The target is a Clan AA aspartic protease from a Chloroflexota bacterium, possibly a single domain of the protein.

Target sequence: MRNPDGGLEAWVTVPIIDAYGELQLFEAIVDTGFTGWLTLPESDIRRLGLVHAGHRYSITASGNAERFEFYRAWVSWHDQLYWVEVFQSIDQPLLGMELLEGSNVALDAREGGEVIIEEVGSGLAT

Starting minibinder sequence: RAALPIPPVPEGRYRYYHPLPDPEGETRYYRIVVERLGPRRYTFAFRRVPAEVALAHGLNRVERLN

In silico complex, binder last:
Amino acid sequence: MRNPDGGLEAWVTVPIIDAYGELQLFEAIVDTGFTGWLTLPESDIRRLGLVHAGHRYSITASGNAERFEFYRAWVSWHDQLYWVEVFQSIDQPLLGMELLEGSNVALDAREGGEVIIEEVGSGLAT
Amino acid sequence: RAALPIPPVPEGRYRYYHPLPDPEGETRYYRIVVERLGPRRYTFAFRRVPAEVALAHGLNRVERLN
Repeated sequence: MRNPDGGLEAWVTVPIIDAYGELQLFEAIVDTGFTGWLTLPESDIRRLGLVHAGHRYSITASGNAERFEFYRAWVSWHDQLYWVEVFQSIDQPLLGMELLEGSNVALDAREGGEVIIEEVGSGLAT
Repeated sequence: RAALPIPPVPEGRYRYYHPLPDPEGETRYYRIVVERLGPRRYTFAFRRVPAEVALAHGLNRVERLN
């Protein structure tokens, strides 16, 4: 029996504008289970000089409240700039559904396989 | 880590609706269209849809398209 939850990680480049107005390239994992825009570790957030925008509390599986910081950043996506929320994480960077919405992801599902993200021109069947 | 799960379907084009929690605890609903073009070749398209649209089709129910 095959295990469908063992799929490959799809890494894509996310261009982000730093505090000096310079475009910096980051790699992030496409994550269809994350409804936000982007997560980054603290070291990347600090290096980019992102604007702190607040925090949220969330209850973990253990029942403890956990504080999550978030920031704002200009992200170049589909040749346009978007002012997005960036959640601070301790894990690898994630690209979420706010950015995946309206995109096509073409995948070569193997180690080192190509991942291409393009803007949908609409017209996909429902 | 399986951040983009690969469905176990034959070559073809498929649609399903998937619920996800947002950061404020509300539910967002997405229409996902998956096309399998070959043994390792896939395309995915994502569109957020109103809850009533997703629920009317049934959540996580994969339907083959033409």

Every structure described here, and every gain, loss or neutral effect, is a computational estimate rather than a measurement.

## Trial 1

Binder replacements R15K and F44L are strongly disfavored by the calculation relative to the starting design, which remains the incumbent. Binder F44, in the third strand, makes a backbone hydrogen bond with target V105 and packs against target L107, whereas R15 has no stable target contact. Leucine may fill the space beside L107 less well, but the variant has no reliable pose to confirm this.

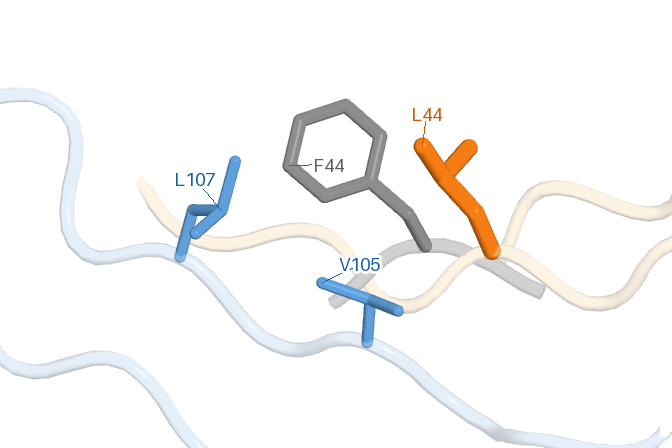
F44L beside target V105 and L107, with the old side chain in gray, the new one in orange and target residues in blue. In every panel, a dashed line is a polar contact in that particular model; the text counts only contacts that most of the models share.

## Trial 2

Y30L with F44N is computed to be highly unfavorable. In the incumbent, Y30 of the second strand rests on target M97. The pair removes aromatic rings from nonpolar contacts and puts a polar amide where F44 met target L107, a plausible penalty. The variant cannot be placed with confidence.

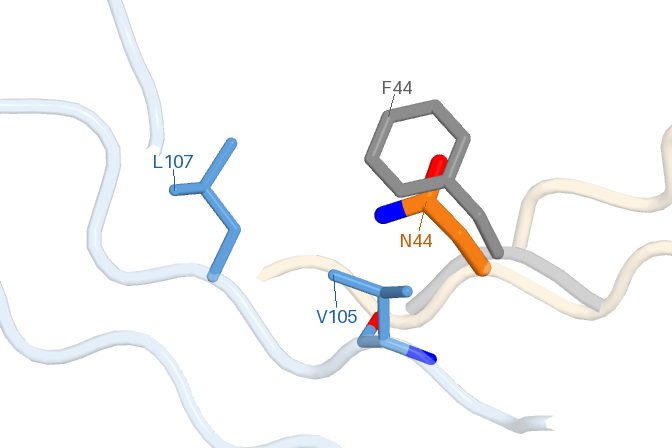
F44N near target V105 and L107, with the variant superimposed on the incumbent's pose.

## Trial 3

The calculation strongly disfavors F44V with F46Y. Binder F46 lies against target T32, M97 and L100 and makes a backbone hydrogen bond with target G102. Tyrosine brings a hydroxyl to this largely nonpolar patch, while valine shortens the reach toward target L107. Either could matter, and no dependable pose emerges.

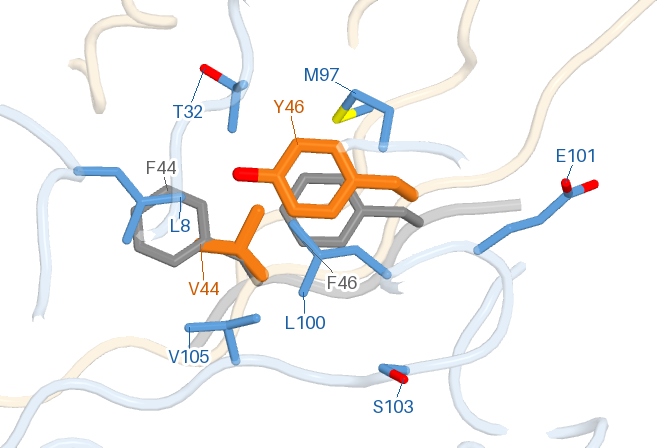
F46Y and F44V among target residues including T32, M97, L100 and V105.

## Trial 4

R15L and Y30I together are strongly disfavored, leaving the binding mode unresolved. Of the original residues, only Y30 has a steady target contact, with M97, so loss of its ring is the more direct explanation. An effect of R15L on the binder's own first strand cannot be excluded.

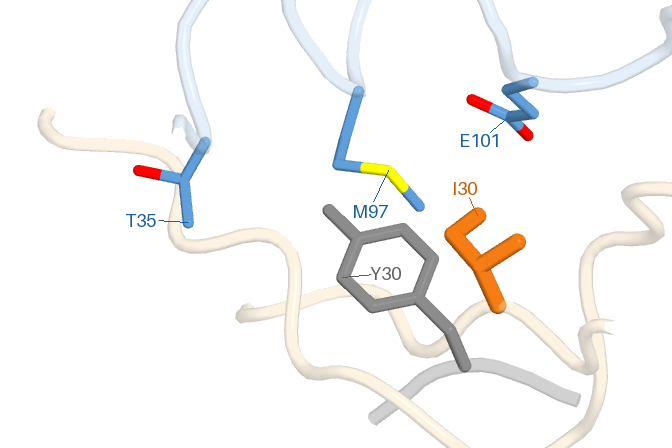
Y30I near target T35, M97 and E101.

## Trial 5

For Y30T with R48N, the computed effect is very unfavorable. Binder Y30 and R48 lie against target M97 and E101, respectively. Both replacements are shorter and may fall short of these partners, and asparagine also removes a positive charge near the glutamate. No trustworthy pose is available to test either inference.

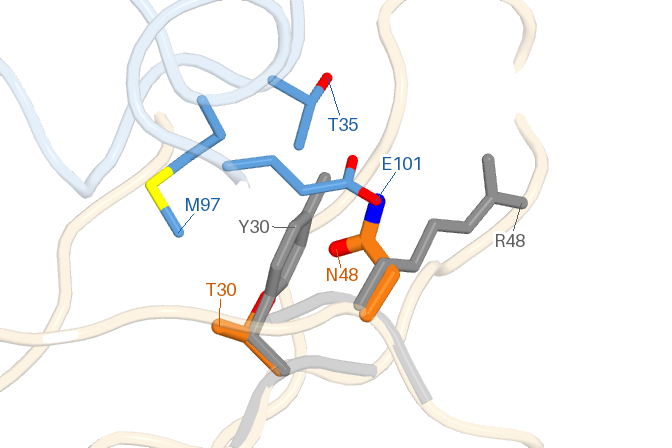
Y30T and R48N near target T35, M97 and E101, overlaid on the incumbent's pose.

## Trial 6

R13G with R47N is heavily disfavored by the calculation and yields no reliable placement. Binder R13 has no persistent target contact and R47 only grazes target E101, so the contacts do not explain the loss. Glycine may destabilize the binder's first strand.

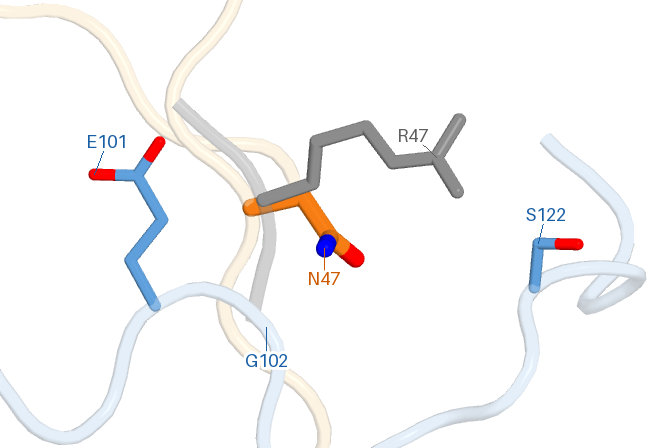
R47N near target E101, G102 and S122, overlaid on the incumbent's pose.

## Trial 7

The pair A3D and A45V is computed to be unfavorable. Binder A3, in the N-terminal loop, sits against target D31 and makes a backbone hydrogen bond with target T32, while A45 only brushes target S103 and N104. An aspartate beside D31 could be repelled, although the variant's pose is too uncertain to show it.

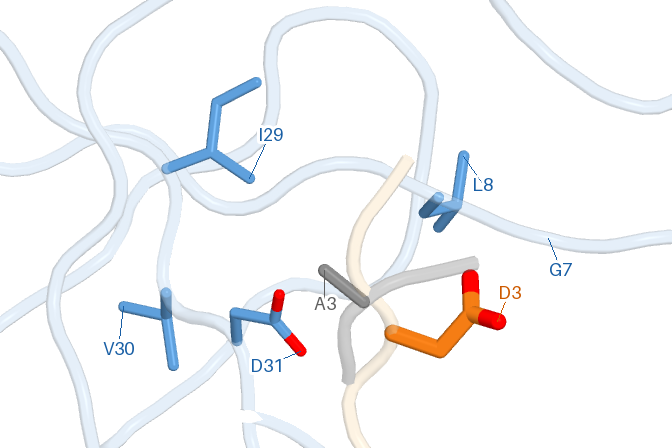
A3D near target I29, V30 and D31.

## Trial 8

R28E with R48Y is strongly disfavored. Binder R28, in the second strand, forms a salt bridge with target E98 and a hydrogen bond to the backbone of target T35. Glutamate reverses that charge and cannot donate the bond, while R48Y removes a cation beside target E101. Poorer charge complementarity is a likely cause, but the variant has no well-defined pose.

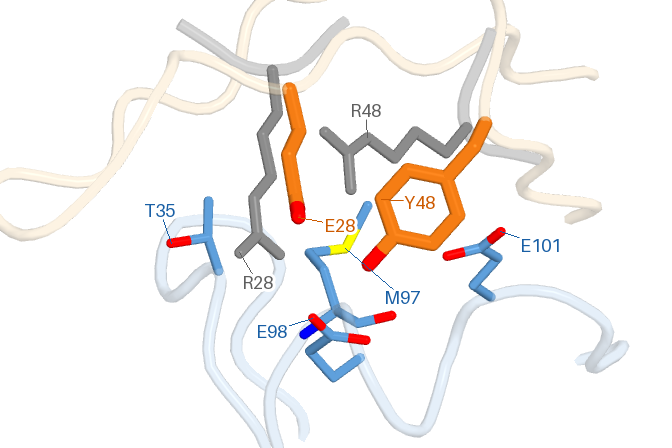
R28E and R48Y near target T35, M97, E98 and E101, overlaid on the incumbent's pose.

## Trial 9

P23R with T43N is strongly favored by the calculation, and this variant becomes the incumbent. In the loop after the first strand, P23 touched target F87. The longer arginine lies against both F87 and target R56, despite sharing the latter's charge. N43 only skims target N104, V105 and A106, whereas T43 packed against A106. Binder Y42 gains packing with target L107. The added packing may account for the gain, but neither replacement is isolated.

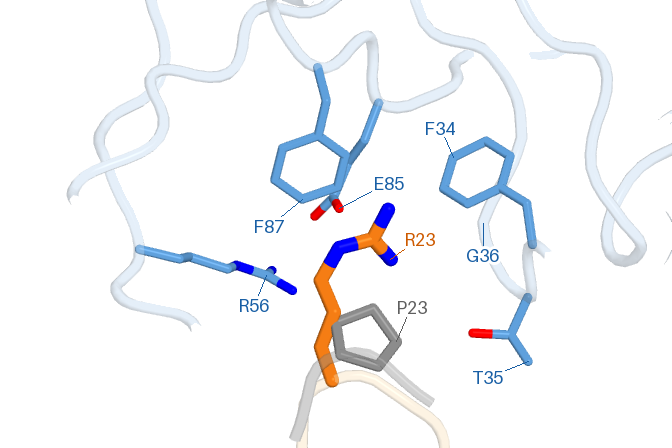
P23R among target residues including R56, E85 and F87.

## Trial 10

Against the new incumbent, A3N with R48Y is computed to be highly unfavorable and cannot be positioned reliably. Binder A3 fits against target D31 with its backbone hydrogen-bonded to target T32, and R48 contacts target E101. Asparagine is neutral, so if position 3 contributes both here and in trial 7, bulk is a better common explanation than charge. R48Y, however, also appeared in the disfavored pair of trial 8.

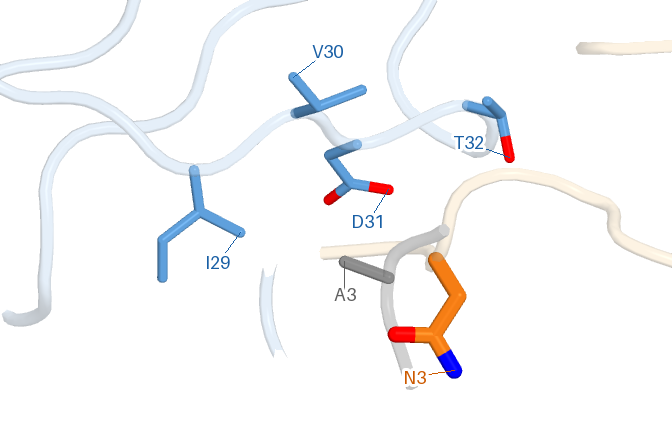
A3N near target I29, V30, D31 and T32, overlaid on the incumbent's pose.

## Trial 11

The calculation strongly disfavors R1A with I6V. Alanine gives up the salt bridge from binder R1 to target D31. The shorter V6 loses the packing of I6 against target L107 and only grazes target L8. Binder P5 gains contact with target T32, but A3 loses its packing on D31. Together these changes suggest a less secure N-terminal loop.

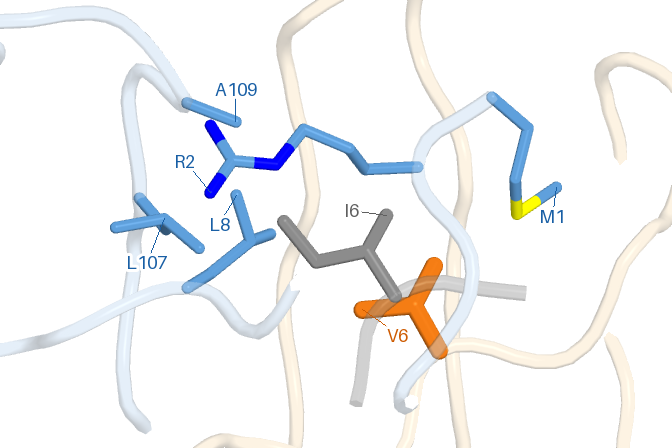
I6V near target L8, L107 and A109.

## Trial 12

P5R with R40H is computed to be favorable, and both are carried forward. Binder position 5 has only marginal contact with target T32 before and after. In the loop preceding the third strand, H40 keeps the backbone hydrogen bond with target A109 and the packing against target R110, and adds a side-chain hydrogen bond to the A109 backbone. The salt bridge to target D108 is lost, but so is the like-charge approach to R110, plausibly a useful trade. Elsewhere, binder L4 gains packing on target L107, and F46 loses a backbone bond with target S103.

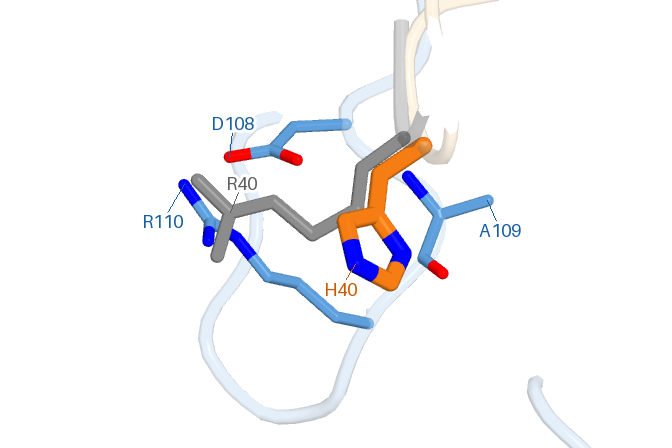
R40H beside target D108, A109 and R110.

## Trial 13

The calculation favors P21L with A45T, giving a new incumbent. Like the proline before it, L21 scarcely contacts target T35, although neighboring binder D22 now packs there. A45 only brushed target S103 and N104, whereas T45 rests against target N104 and V120. Threonine suits a strand and offers both a methyl and a hydroxyl to this mixed surface, but its share of the gain is not established.

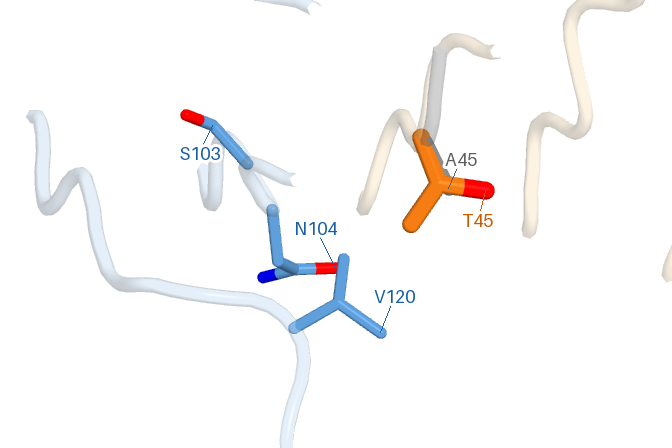
A45T near target S103, N104 and V120.

## Trial 14

L4S with F44Y is strongly disfavored. Both original residues pack against target L107, and neither replacement does. S4 only grazes target L8, while Y44 keeps the backbone bond with target V105 and adds one to target N104. The pose shifts, and binder A3 loses its hold on target D31 and T32. New contacts, including binder R1 with target W11 and T45 and F46 with target N104 and S103, apparently do not compensate.

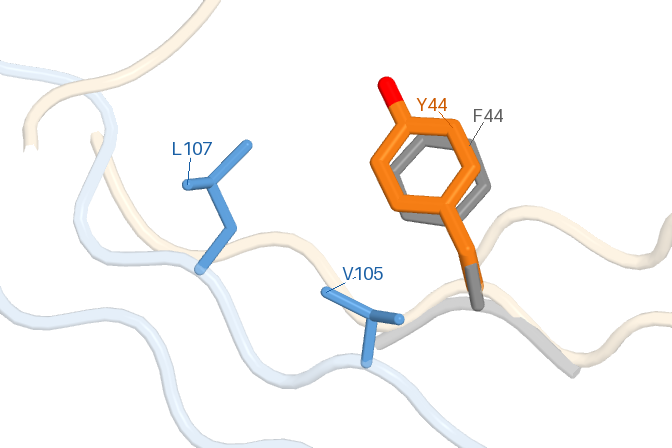
F44Y beside target V105 and L107.

## Trial 15

Y30E with N43D is computed to be unfavorable. E30 still lies against target M97, but D43 only skims target N104, V105 and A106, whereas N43 in the incumbent packs on A106. Binder T45 exchanges packing for a hydrogen bond with N104, F44 also bonds to N104, and L20 gains contact with target T32. The added carboxylates may be poorly suited to a target surface that carries E98, E101 and D108.

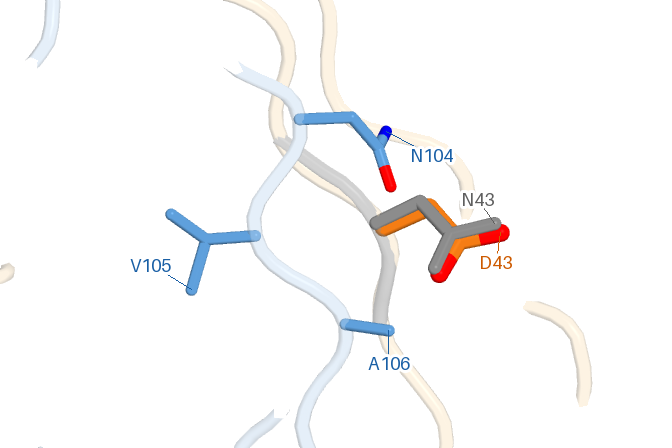
N43D near target N104, V105 and A106.

## Trial 16

F46L with R47P is essentially neutral in the calculation, and the incumbent is retained. L46 preserves the packing against target M97 and L100, though it loses the contact with target T32 and the backbone bond with target G102. Position 47 remains at the fringe of target E101. An aliphatic side chain therefore appears adequate at position 46, at least in this pairing.

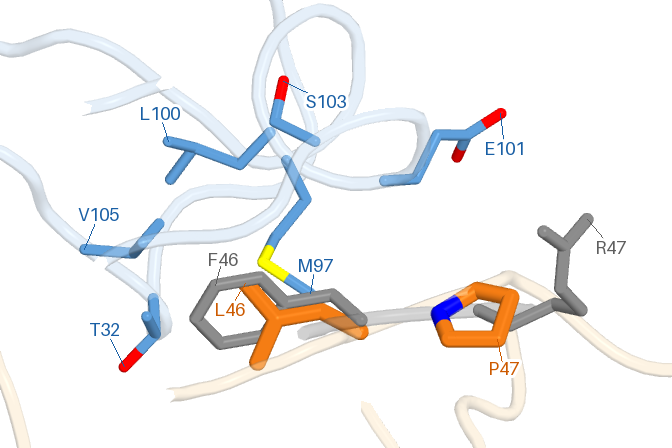
F46L and R47P among target residues including T32, M97, L100 and E101.

## Trial 17

The combination of H40M and N43M is strongly disfavored by the calculation. M40 retains the backbone bond with target A109 and contact with target R110, but loses histidine's side-chain bond and packing with A109. M43 makes only slight contact with target V105 and A106. Binder L4 and F44 both lose their packing on target L107, which may outweigh the new contacts of binder T45 and F46 along target S103 to V105.

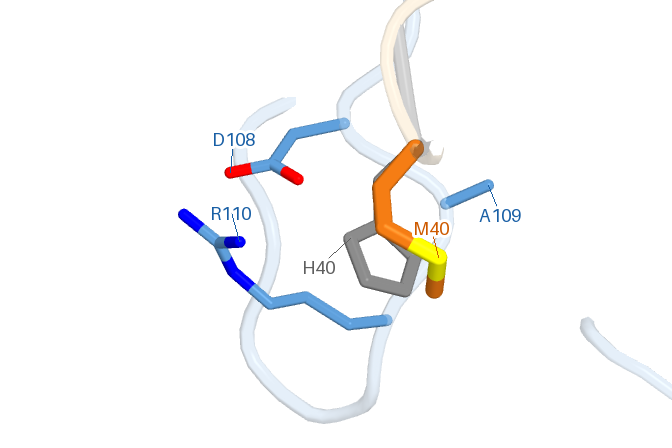
H40M beside target D108, A109 and R110.

## Trial 18

R23P with F44L leaves the computed outcome about unchanged, and neither is adopted. P23 still packs against target R56 and F87, shedding both the like-charge approach to R56 and the incumbent's salt bridge with target E85, effects that may cancel. L44 keeps the backbone bond with target V105 but loses contact with target L107. Binder Y42 picks up L107, and L4 gains target A10. This compensation may explain why F44L is tolerated here although its pair in trial 1 was disfavored.

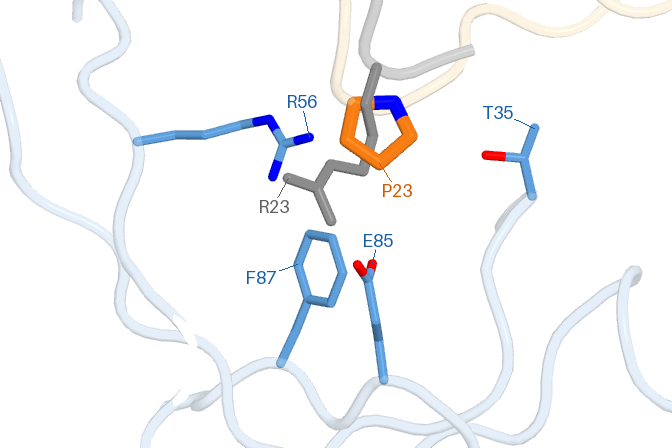
R23P near target T35, R56, E85 and F87.

## Trial 19

H40I with R41F is computed to be unfavorable. Like methionine, I40 keeps the backbone bond with target A109 and contact with target R110, but cannot supply the side-chain hydrogen bond. F41 rests on target D108, an unpromising partner for a nonpolar ring, whereas R41 only grazed target L107. Binder F44 gains a backbone bond to target N104, but L4 again loses its packing on L107.

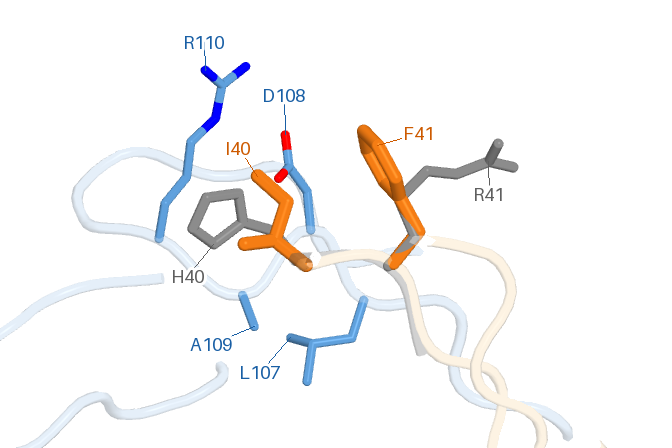
H40I and R41F near target L107, D108, A109 and R110.

## The final design

The best design overall is the incumbent from trial 13, which carries P5R, P21L, P23R, R40H, T43N and A45T. It is strongly favored over the starting design, and its interface is predicted with confidence.

Final minibinder sequence: RAALRIPPVPEGRYRYYHPLLDREGETRYYRIVVERLGPHRYNFTFRRVPAEVALAHGLNRVERLN

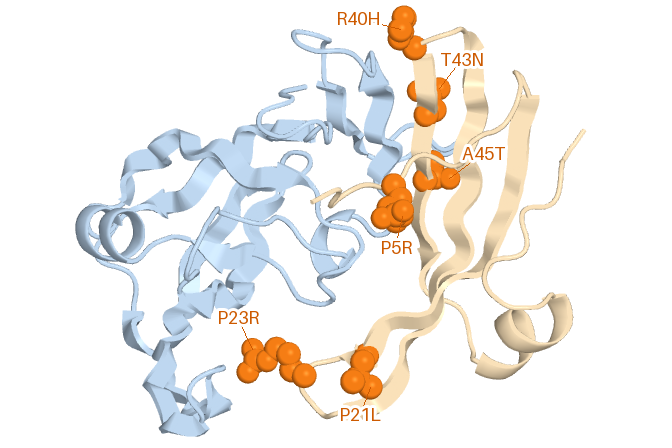
The final complex, with the target in pale blue, the binder in pale orange and side chains that differ from the starting design as orange spheres.

Because every trial paired its replacements, preferences at single positions remain inferences. The predictions favor a binder whose third strand runs along the target's edge, with the backbones of binder H40, Y42, F44 and F46 bonded to target A109, L107, V105 and G102. Target L107 calls for nonpolar cover, supplied by binder L4 and F44, and the patch at target M97 and L100 is best met by a hydrophobic residue at binder position 46, either phenylalanine or leucine, with Y30 alongside M97.

Around this core, the predictions favor a small residue at binder position 3 against target D31 and T32, arginine at 28 opposite target E98, and threonine at 45 against target N104 and V120. Histidine suits position 40, where it can donate a hydrogen bond to the target backbone without placing a full positive charge beside target R110. Binder L20 and D22 cover target T35, and either arginine or proline at 23 can pack on target R56 and F87. The changes to avoid, on these predictions, are acidic residues at binder positions 3, 28, 30 and 43, polar residues at 4 and 44, purely nonpolar residues at 40, and trimming of the N-terminal side chains that reach target D31 and L107.